# Shaping a minibinder against an Rrf2 family protein

The target is an Rrf2 family protein from the Bacteroidota/Chlorobiota group.

Target sequence: MAYTLSYSKAILVLIFISDKIRRGETDYISTKIMSELLNIPRPTLSVILSNLMRAGILQTKEGANGGVRMAKTEENITLLDILTAIESEKPLFQTDIELNVSGNRPDNAKRVVGEKLKAAEATLKEELRRTTLRDILNSM

Starting binder sequence: SDDDDGESDAERRARLLRRFDRLLAKAKKYFDVDILKFAAKEEIDDVDELKELVEVAEEEYEEMEARRRRRRQ

Backbone model:
């Protein structure tokens, strides 16, 4: 299963919220306005926001407006944190392969392939951990 | 579709909300249910849009459950 568009949309949602708060426009951002400006359907946006809140990245204020704000500072949110929130720590590569053959060479081949793909995934995740939301905002 | 048998939009909405409540009760480990309940009850007036929310959330839940089962193996 390829990455969903939800990860990229989640990054853009967080950039939008952080930028609006930095500009002093409000303490909470309307989900309706985000949906319209970011061109994200409200059902999809609601699920994205729910995942980010479950991860402690966003928080909501219950009551009249139902808006959202940042629960963490931008320097404490990495691209890896956002991936984890949206993809729920799923492995990038599926390596549970069934073979019709057995023995040392097939079993060792499965093990080595699994080890190499886990190492590649770890490298990717380490790269995502190096970029914070603050880094993105400073590059804009 | 099933709304020609005299079921009103209000009845469809009530049925969708019950379906959604059942999903959210078992999906608290995956979702922040308060924002989803607010969207369903206070922000989304259109029954077809509500159906879309329920379906998107159900698909997400099923995908997360499938991944959890594979990890236990």
């Amino acid at each position: 299963m390829a990455y969903t568009l939800s990860y990229s949309k989640a990054i853009l949602v967080l950039i939008f919220i952080s930028d609006k708060i930095r500009r002093g426009e409000t303490d909470y951002i309307s989900t309706k306005i985000m949906s319209e400006l970011l061109n994200i359907p409200r059902p999809t946006l609601s699920v994205i926001l729910s995942n980010l809140m479950r991860a402690g990245i966003l928080q909501t204020k219950e009551g009249a407006n139902g808006g959202v704000r940042m629960a963490k500072t931008e320097e404490n949110i990495t691209l890896l944190d956002i991936l984890t929130a949206i993809e729920s720590e799923k492995p990038l590569f599926q390596t549970d392969i069934e073979l019709n053959v057995s023995g040392n060479r097939p079993d060792n081949a499965k093990r080595v392939v699994g080890e190499k793909l886990k190492a590649a995934e770890a490298t990717l995740k380490e790269e995502l951990r190096r970029t914070t939301l603050r880094d993105i905002l400073n590059s804009m | 579709s099933d709304d020609d048998d005299g079921e009103s939009d209000a009845e469809r909405r009530a049925r969708l909300l019950r379906r959604f409540d059942r999903l959210l009760a078992k999906a608290k480990k995956y979702f922040d249910v308060d924002i989803l309940k607010f969207a369903a009850k206070e922000e989304i007036d259109d029954v077809d849009e509500l159906k879309e929310l329920v379906e998107v959330a159900e698909e997400e839940y099923e995908e997360m459950e499938a991944r959890r089962r594979r990890r236990r193996q």

All structures and outcomes described here are computed predictions, and none has been measured in the laboratory.

## The binder's third helix

Round 1 makes three mutations in helix 3 of the starting binder, E52A, L53K and R70V, and the modelled interaction gets weaker. Neither design can be placed on the target with confidence, so the comparison is uncertain and there are no contacts to explain it. The starting design remains the current lead.

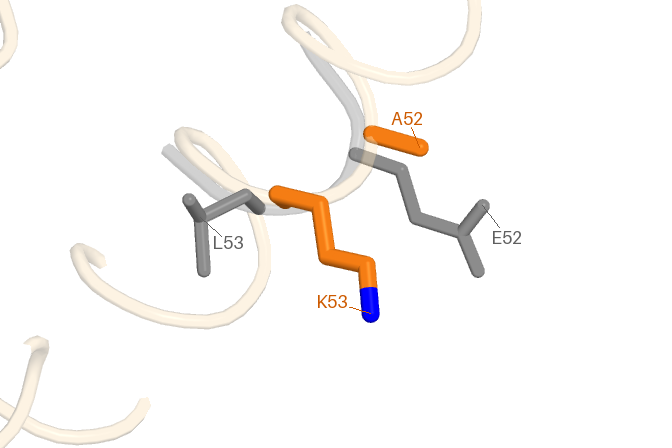
L53K and E52A, with the old binder laid onto the new pose, old side chains in gray and new ones in orange; target residues would be blue, but none is close enough to be drawn. Dashes in these pictures mark polar contacts in a single prediction; the text counts only contacts that most of the models share.

Round 2 tests L53I alone, which also weakens the modelled interaction. Isoleucine is as hydrophobic as leucine, but it branches next to the backbone and is less suited to a helix. That could matter, though without a reliable pose for either design it is only a guess. The binder keeps L53.

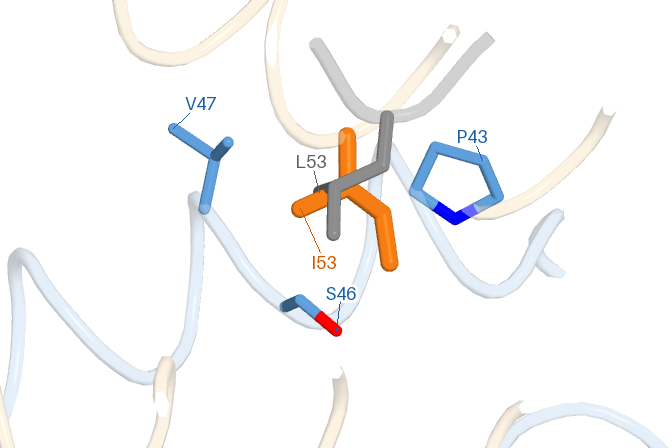
L53I, shown with target residues P43, S46 and V47.

## The binder's second helix

In round 3, the mutation I35F in helix 2 makes the modelled interaction much stronger. A well-defined complex appears for the first time, with the binder's F35 lying against target T31, S46, L49, S50 and M53. Leucine and methionine offer a nonpolar surface, and the small serines leave room beside it. A broad aromatic ring probably covers this patch better than isoleucine can, anchoring the helix. This design becomes the current lead.

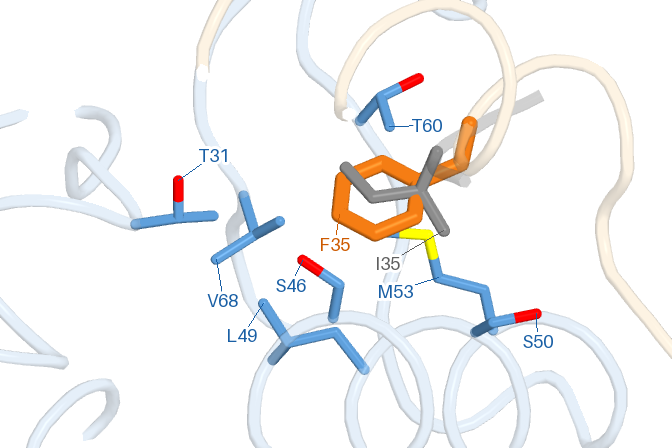
I35F, shown with target residues T31, S46, L49, S50, M53, T60 and V68.

Round 4 combines L36K in helix 2 with E49S and E60D in helix 3. The modelled interaction is far weaker, and the binder's position becomes uncertain. In the current lead, L36 rests on target S46 and S50, E49 touches target P43, and E60 forms a hydrogen bond with target N51. The mutations put a charge at the first site and shorten the side chain at the other two. Any of them could be responsible, and none is kept.

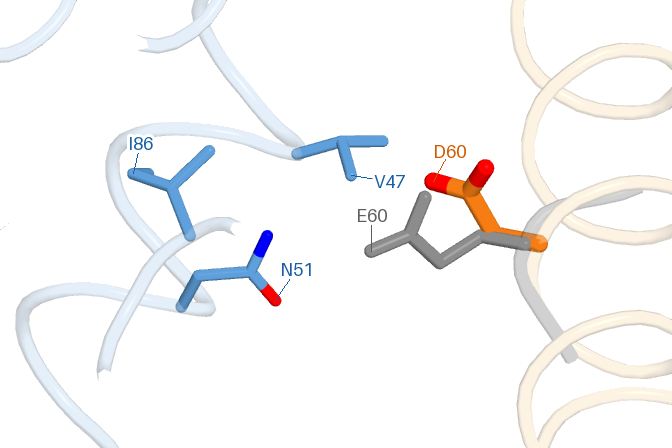
E60D, with the variant laid onto the earlier design's pose, shown with target V47, N51 and I86.

With L36R alone in round 5, the modelled interaction again weakens sharply. The binder no longer has a dependable pose, and this time position 36 is the only change. Leucine fits against target S46 and S50, right beside the F35 anchor. Arginine is longer and charged, and is probably hard to accommodate where no acidic partner is in contact. L36 stays.

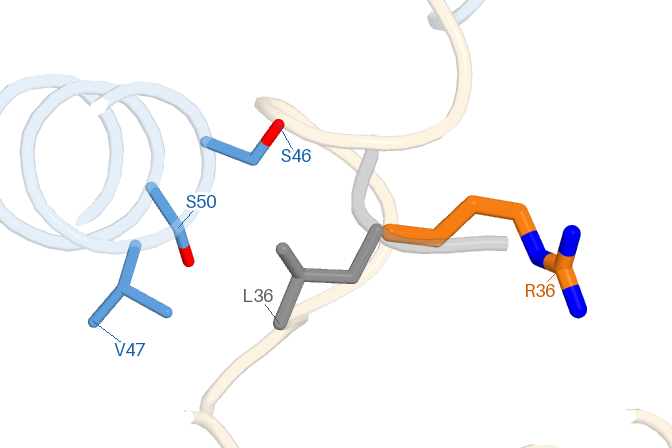
L36R, with the variant laid onto the earlier design's pose, shown with target S46, V47 and S50.

## The middle of helix 3

Round 6 introduces V56M, and the modelled interaction gets stronger. The binder's valine touches only target V47, whereas methionine keeps that contact and extends to P43 and T44. Its long, flexible, nonpolar side chain seems able to follow the surface of the target helix where valine falls short. The current lead now carries I35F and V56M.

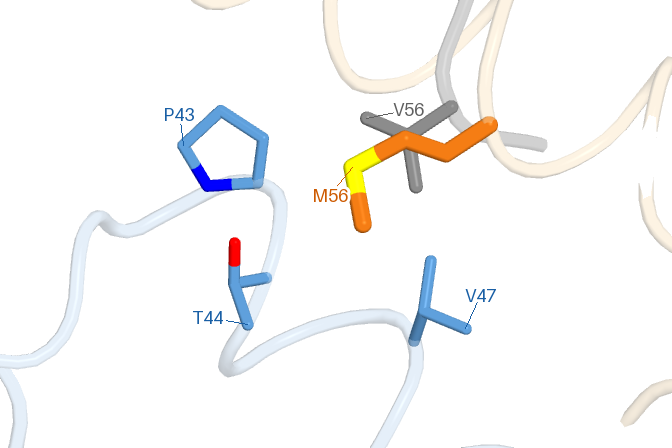
V56M, shown with target residues P43, T44 and V47.

L53F, in round 7, gives a much weaker modelled interaction. The binder's L53 sits against the ring of target P43, one helical turn from M56, but with phenylalanine there the complex cannot be predicted reliably. Together with the less certain result for isoleucine, this suggests that the site depends on leucine's shape as well as its hydrophobicity. The mutation is dropped.

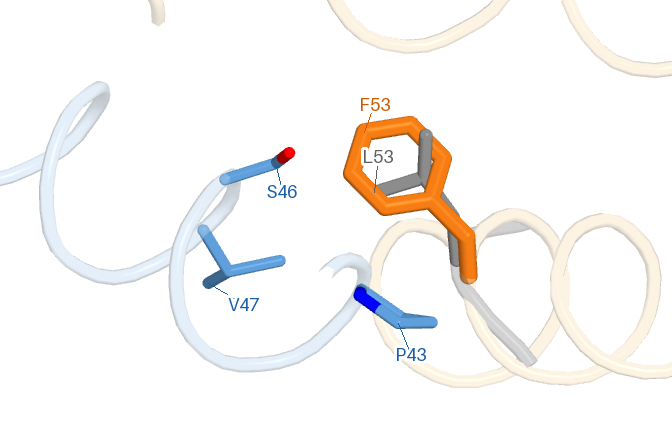
L53F, with the variant laid onto the earlier design's pose, shown with target P43, S46 and V47.

## Helix 2 and its flanking loops

Round 8 makes D32N in the loop before helix 2, and the modelled interaction becomes far weaker. In the current lead, D32 hydrogen-bonds to target S50 through its backbone and lies against target M53. Asparagine is almost the same size and has the same backbone, so these contacts do not explain why the pose becomes unreliable. The negative charge may help to stabilize the start of the binder's helix, a common role for aspartate. D32 is retained.

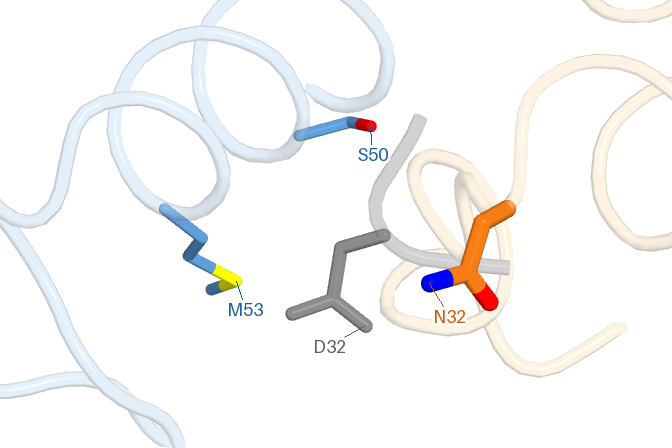
D32N, with the variant laid onto the earlier design's pose, shown with target S50 and M53.

Three loop mutations, K28D, K29R and D45E, leave the modelled interaction essentially unchanged in round 9. Binder positions 28 and 29 hydrogen-bond to target R54 both before and after. They do so through the backbone, which may be why even a charge reversal is tolerated. Position 45 has no lasting contact with the target in either form, and a new contact between binder E43 and target T31 brings no clear benefit. The current lead stays as it is.

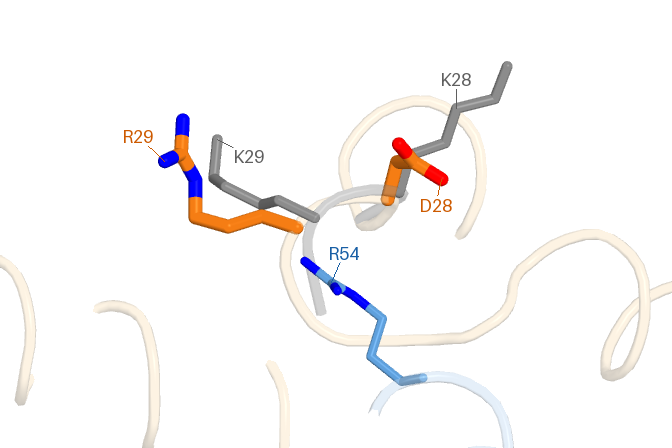
K29R and K28D, shown with target residue R54.

Round 10 tries L36V, which greatly weakens the modelled interaction. The binder again lacks a trustworthy pose. Valine adds no charge, so charge cannot be the whole story at this position. It is shorter than leucine and less comfortable in a helix, and may fail to fill the space against target S46 and S50. The site seems to need both the right size and the right chemistry, and leucine is kept.

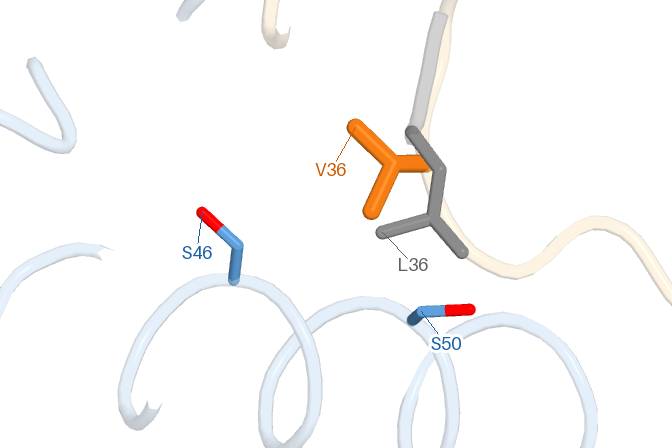
L36V, with the variant laid onto the earlier design's pose, shown with target S46 and S50.

In round 11, the loop mutations Y30W and F31D accompany L53H in helix 3, and the modelled interaction is much weaker. No clear binding arrangement survives. In the current lead, Y30 and F31 only graze target N51 and R54, with F31 also brushing S50, while L53 rests on target P43. A polar ring at position 53 is a plausible culprit given the earlier results there, but the loop mutations may contribute too. All three are discarded.

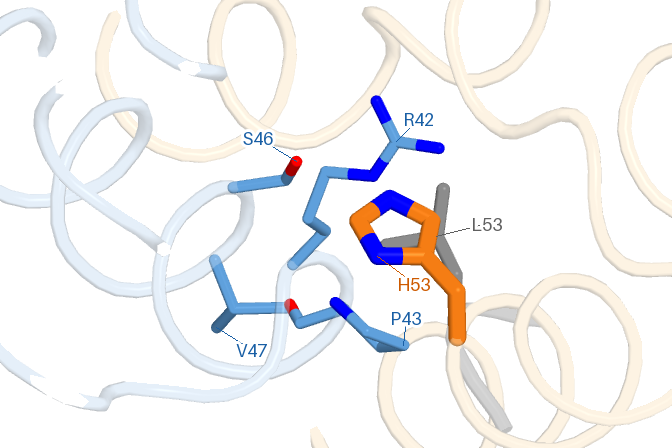
L53H, with the variant laid onto the earlier design's pose, shown with target R42, P43, S46 and V47.

Round 12 places I44Y in the loop after helix 2, and the modelled interaction weakens substantially. The binder's isoleucine touches only target R42. Tyrosine keeps that contact, reaches P43, and forms hydrogen bonds with S46 and the backbone of R42, while binder F35 loses touch with target T31. The contacts do not readily account for so large a drop, although fitting in the ring might strain the loop. More contacts need not mean a better design, and I44 stays.

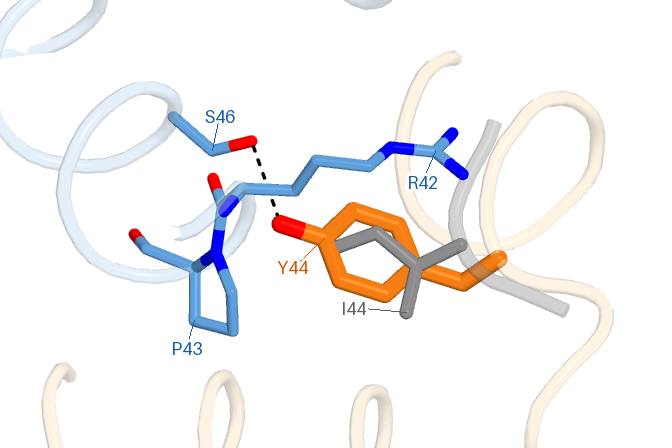
I44Y, shown with target residues R42, P43 and S46.

The combination of L36F, I44E and D45E in round 13 yields a far weaker modelled interaction. The binder's placement is once more in doubt. Phenylalanine may crowd the space that L36 fills against target S46 and S50. Glutamate at position 44 might look like a good partner for target R42, but it gives up isoleucine's nonpolar packing. Both positions have already proved sensitive on their own, so the loss cannot be assigned to either, and the set is rejected.

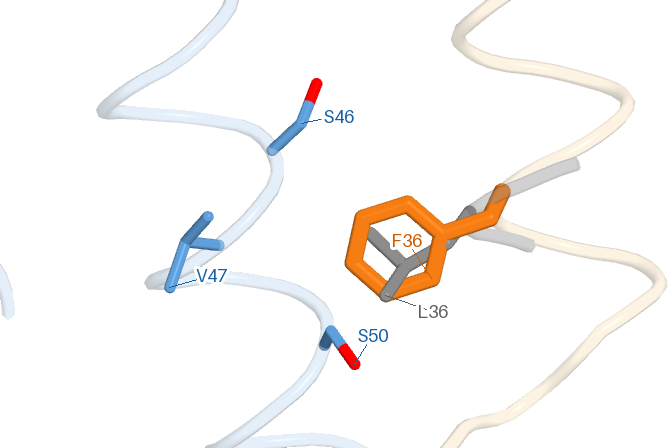
L36F, shown with target residues S46, V47 and S50.

Round 14 tests Y30A, and the modelled interaction gets much weaker. The binder's tyrosine makes only glancing contact with target N51 and R54, too little to explain why the pose becomes uncertain without it. Its ring may instead support the binder's own structure, holding the neighboring loop backbone toward the target. The current lead keeps Y30.

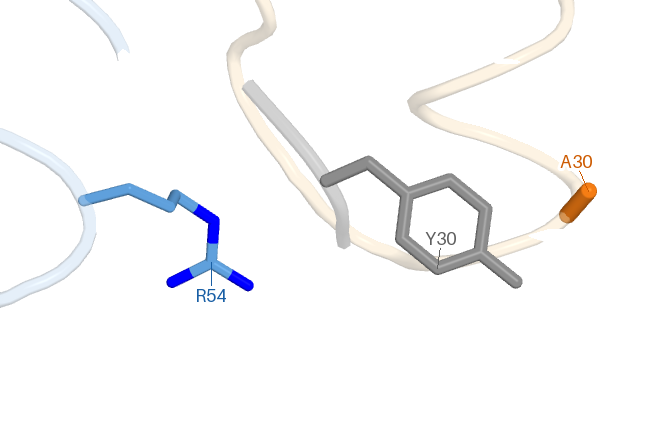
Y30A, with the variant laid onto the earlier design's pose, shown with target R54.

Round 15 joins K29P and F31M in the loop with E60K in helix 3, and the modelled interaction grows stronger. P29 preserves the backbone hydrogen bond to target R54 and may stiffen the loop. M31 still brushes target S50 and R54, though no longer N51. K60 hydrogen-bonds to target N51 as glutamate did, which is possible because an asparagine amide can both donate and accept.

Elsewhere, binder M64 gains a contact with target S88, while binder D32 loses target M53 and binder F35 loses target T31. This suggests a small shift of the whole binder. No single mutation can be credited, and all three pass into the current lead.

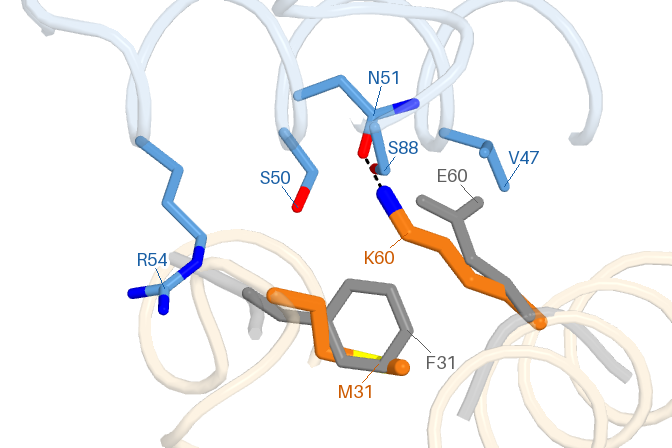
E60K and F31M, shown with target residues V47, S50, N51, R54 and S88.

In round 16, D34K in helix 2 makes no appreciable difference to the modelled interaction. Neither aspartate nor lysine holds a steady contact with the target, which probably explains why reversing the charge matters so little. The neighboring F35 loses its contact with target T60, without evident cost. The mutation is not adopted.

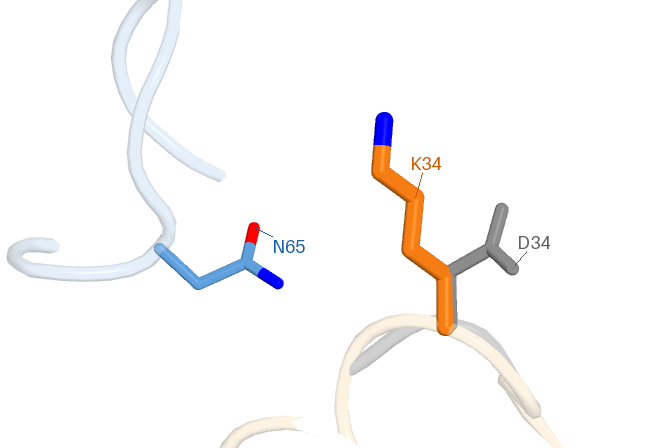
D34K, shown with target residue N65.

## The whole interface

The best design overall is the one from round 15, carrying K29P, F31M, I35F, V56M and E60K. Its modelled interaction is far stronger than that of the starting binder, and its interface is predicted with confidence.

Final binder sequence: SDDDDGESDAERRARLLRRFDRLLAKAKPYMDVDFLKFAAKEEIDDVDELKELVEMAEEKYEEMEARRRRRRQ

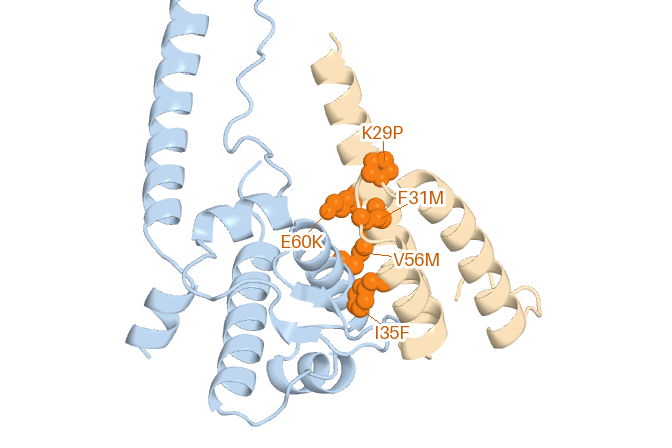
The final complex, with the target in pale blue, the binder in pale orange and the side chains that differ from the start as orange spheres.

The predictions favor a binder that lays nonpolar side chains along the target helix running from R42 to R54. An aromatic ring at binder position 35 provides the anchor, covering target S46, L49, S50, M53 and T60. Leucine is preferred at position 36, against S46 and S50, and at position 53, against P43. Position 56 benefits from a long, flexible side chain such as methionine, which spans P43, T44 and V47. Isoleucine at 44 suits the contact with target R42.

Around this core, the binder's backbone at positions 28, 29 and 32 hydrogen-bonds to target R54 and S50, and the predictions favor keeping Y30 and D32 in that loop. Position 60 offers a hydrogen bond to target N51, whether as glutamate or lysine. Other contacts appear in the final model but are untested by mutation. Binder F38 lies on the target's A64 to G66 loop, E43 hydrogen-bonds to target T31 and R42, E63 forms a salt bridge with target K90, and R67 bonds to the target backbone at E87 and S88.

The models argue against charged or differently sized residues at position 36, rings at 44 and 53, alanine at 30 and asparagine at 32. Changing charges at 28, 34 and 45 offers little, or in the case of the conservative swap at 45 simply changing length, since these side chains hold no steady contact. What this target is predicted to reward is a close fit at a few nonpolar positions, supported by a loop that keeps its backbone in place.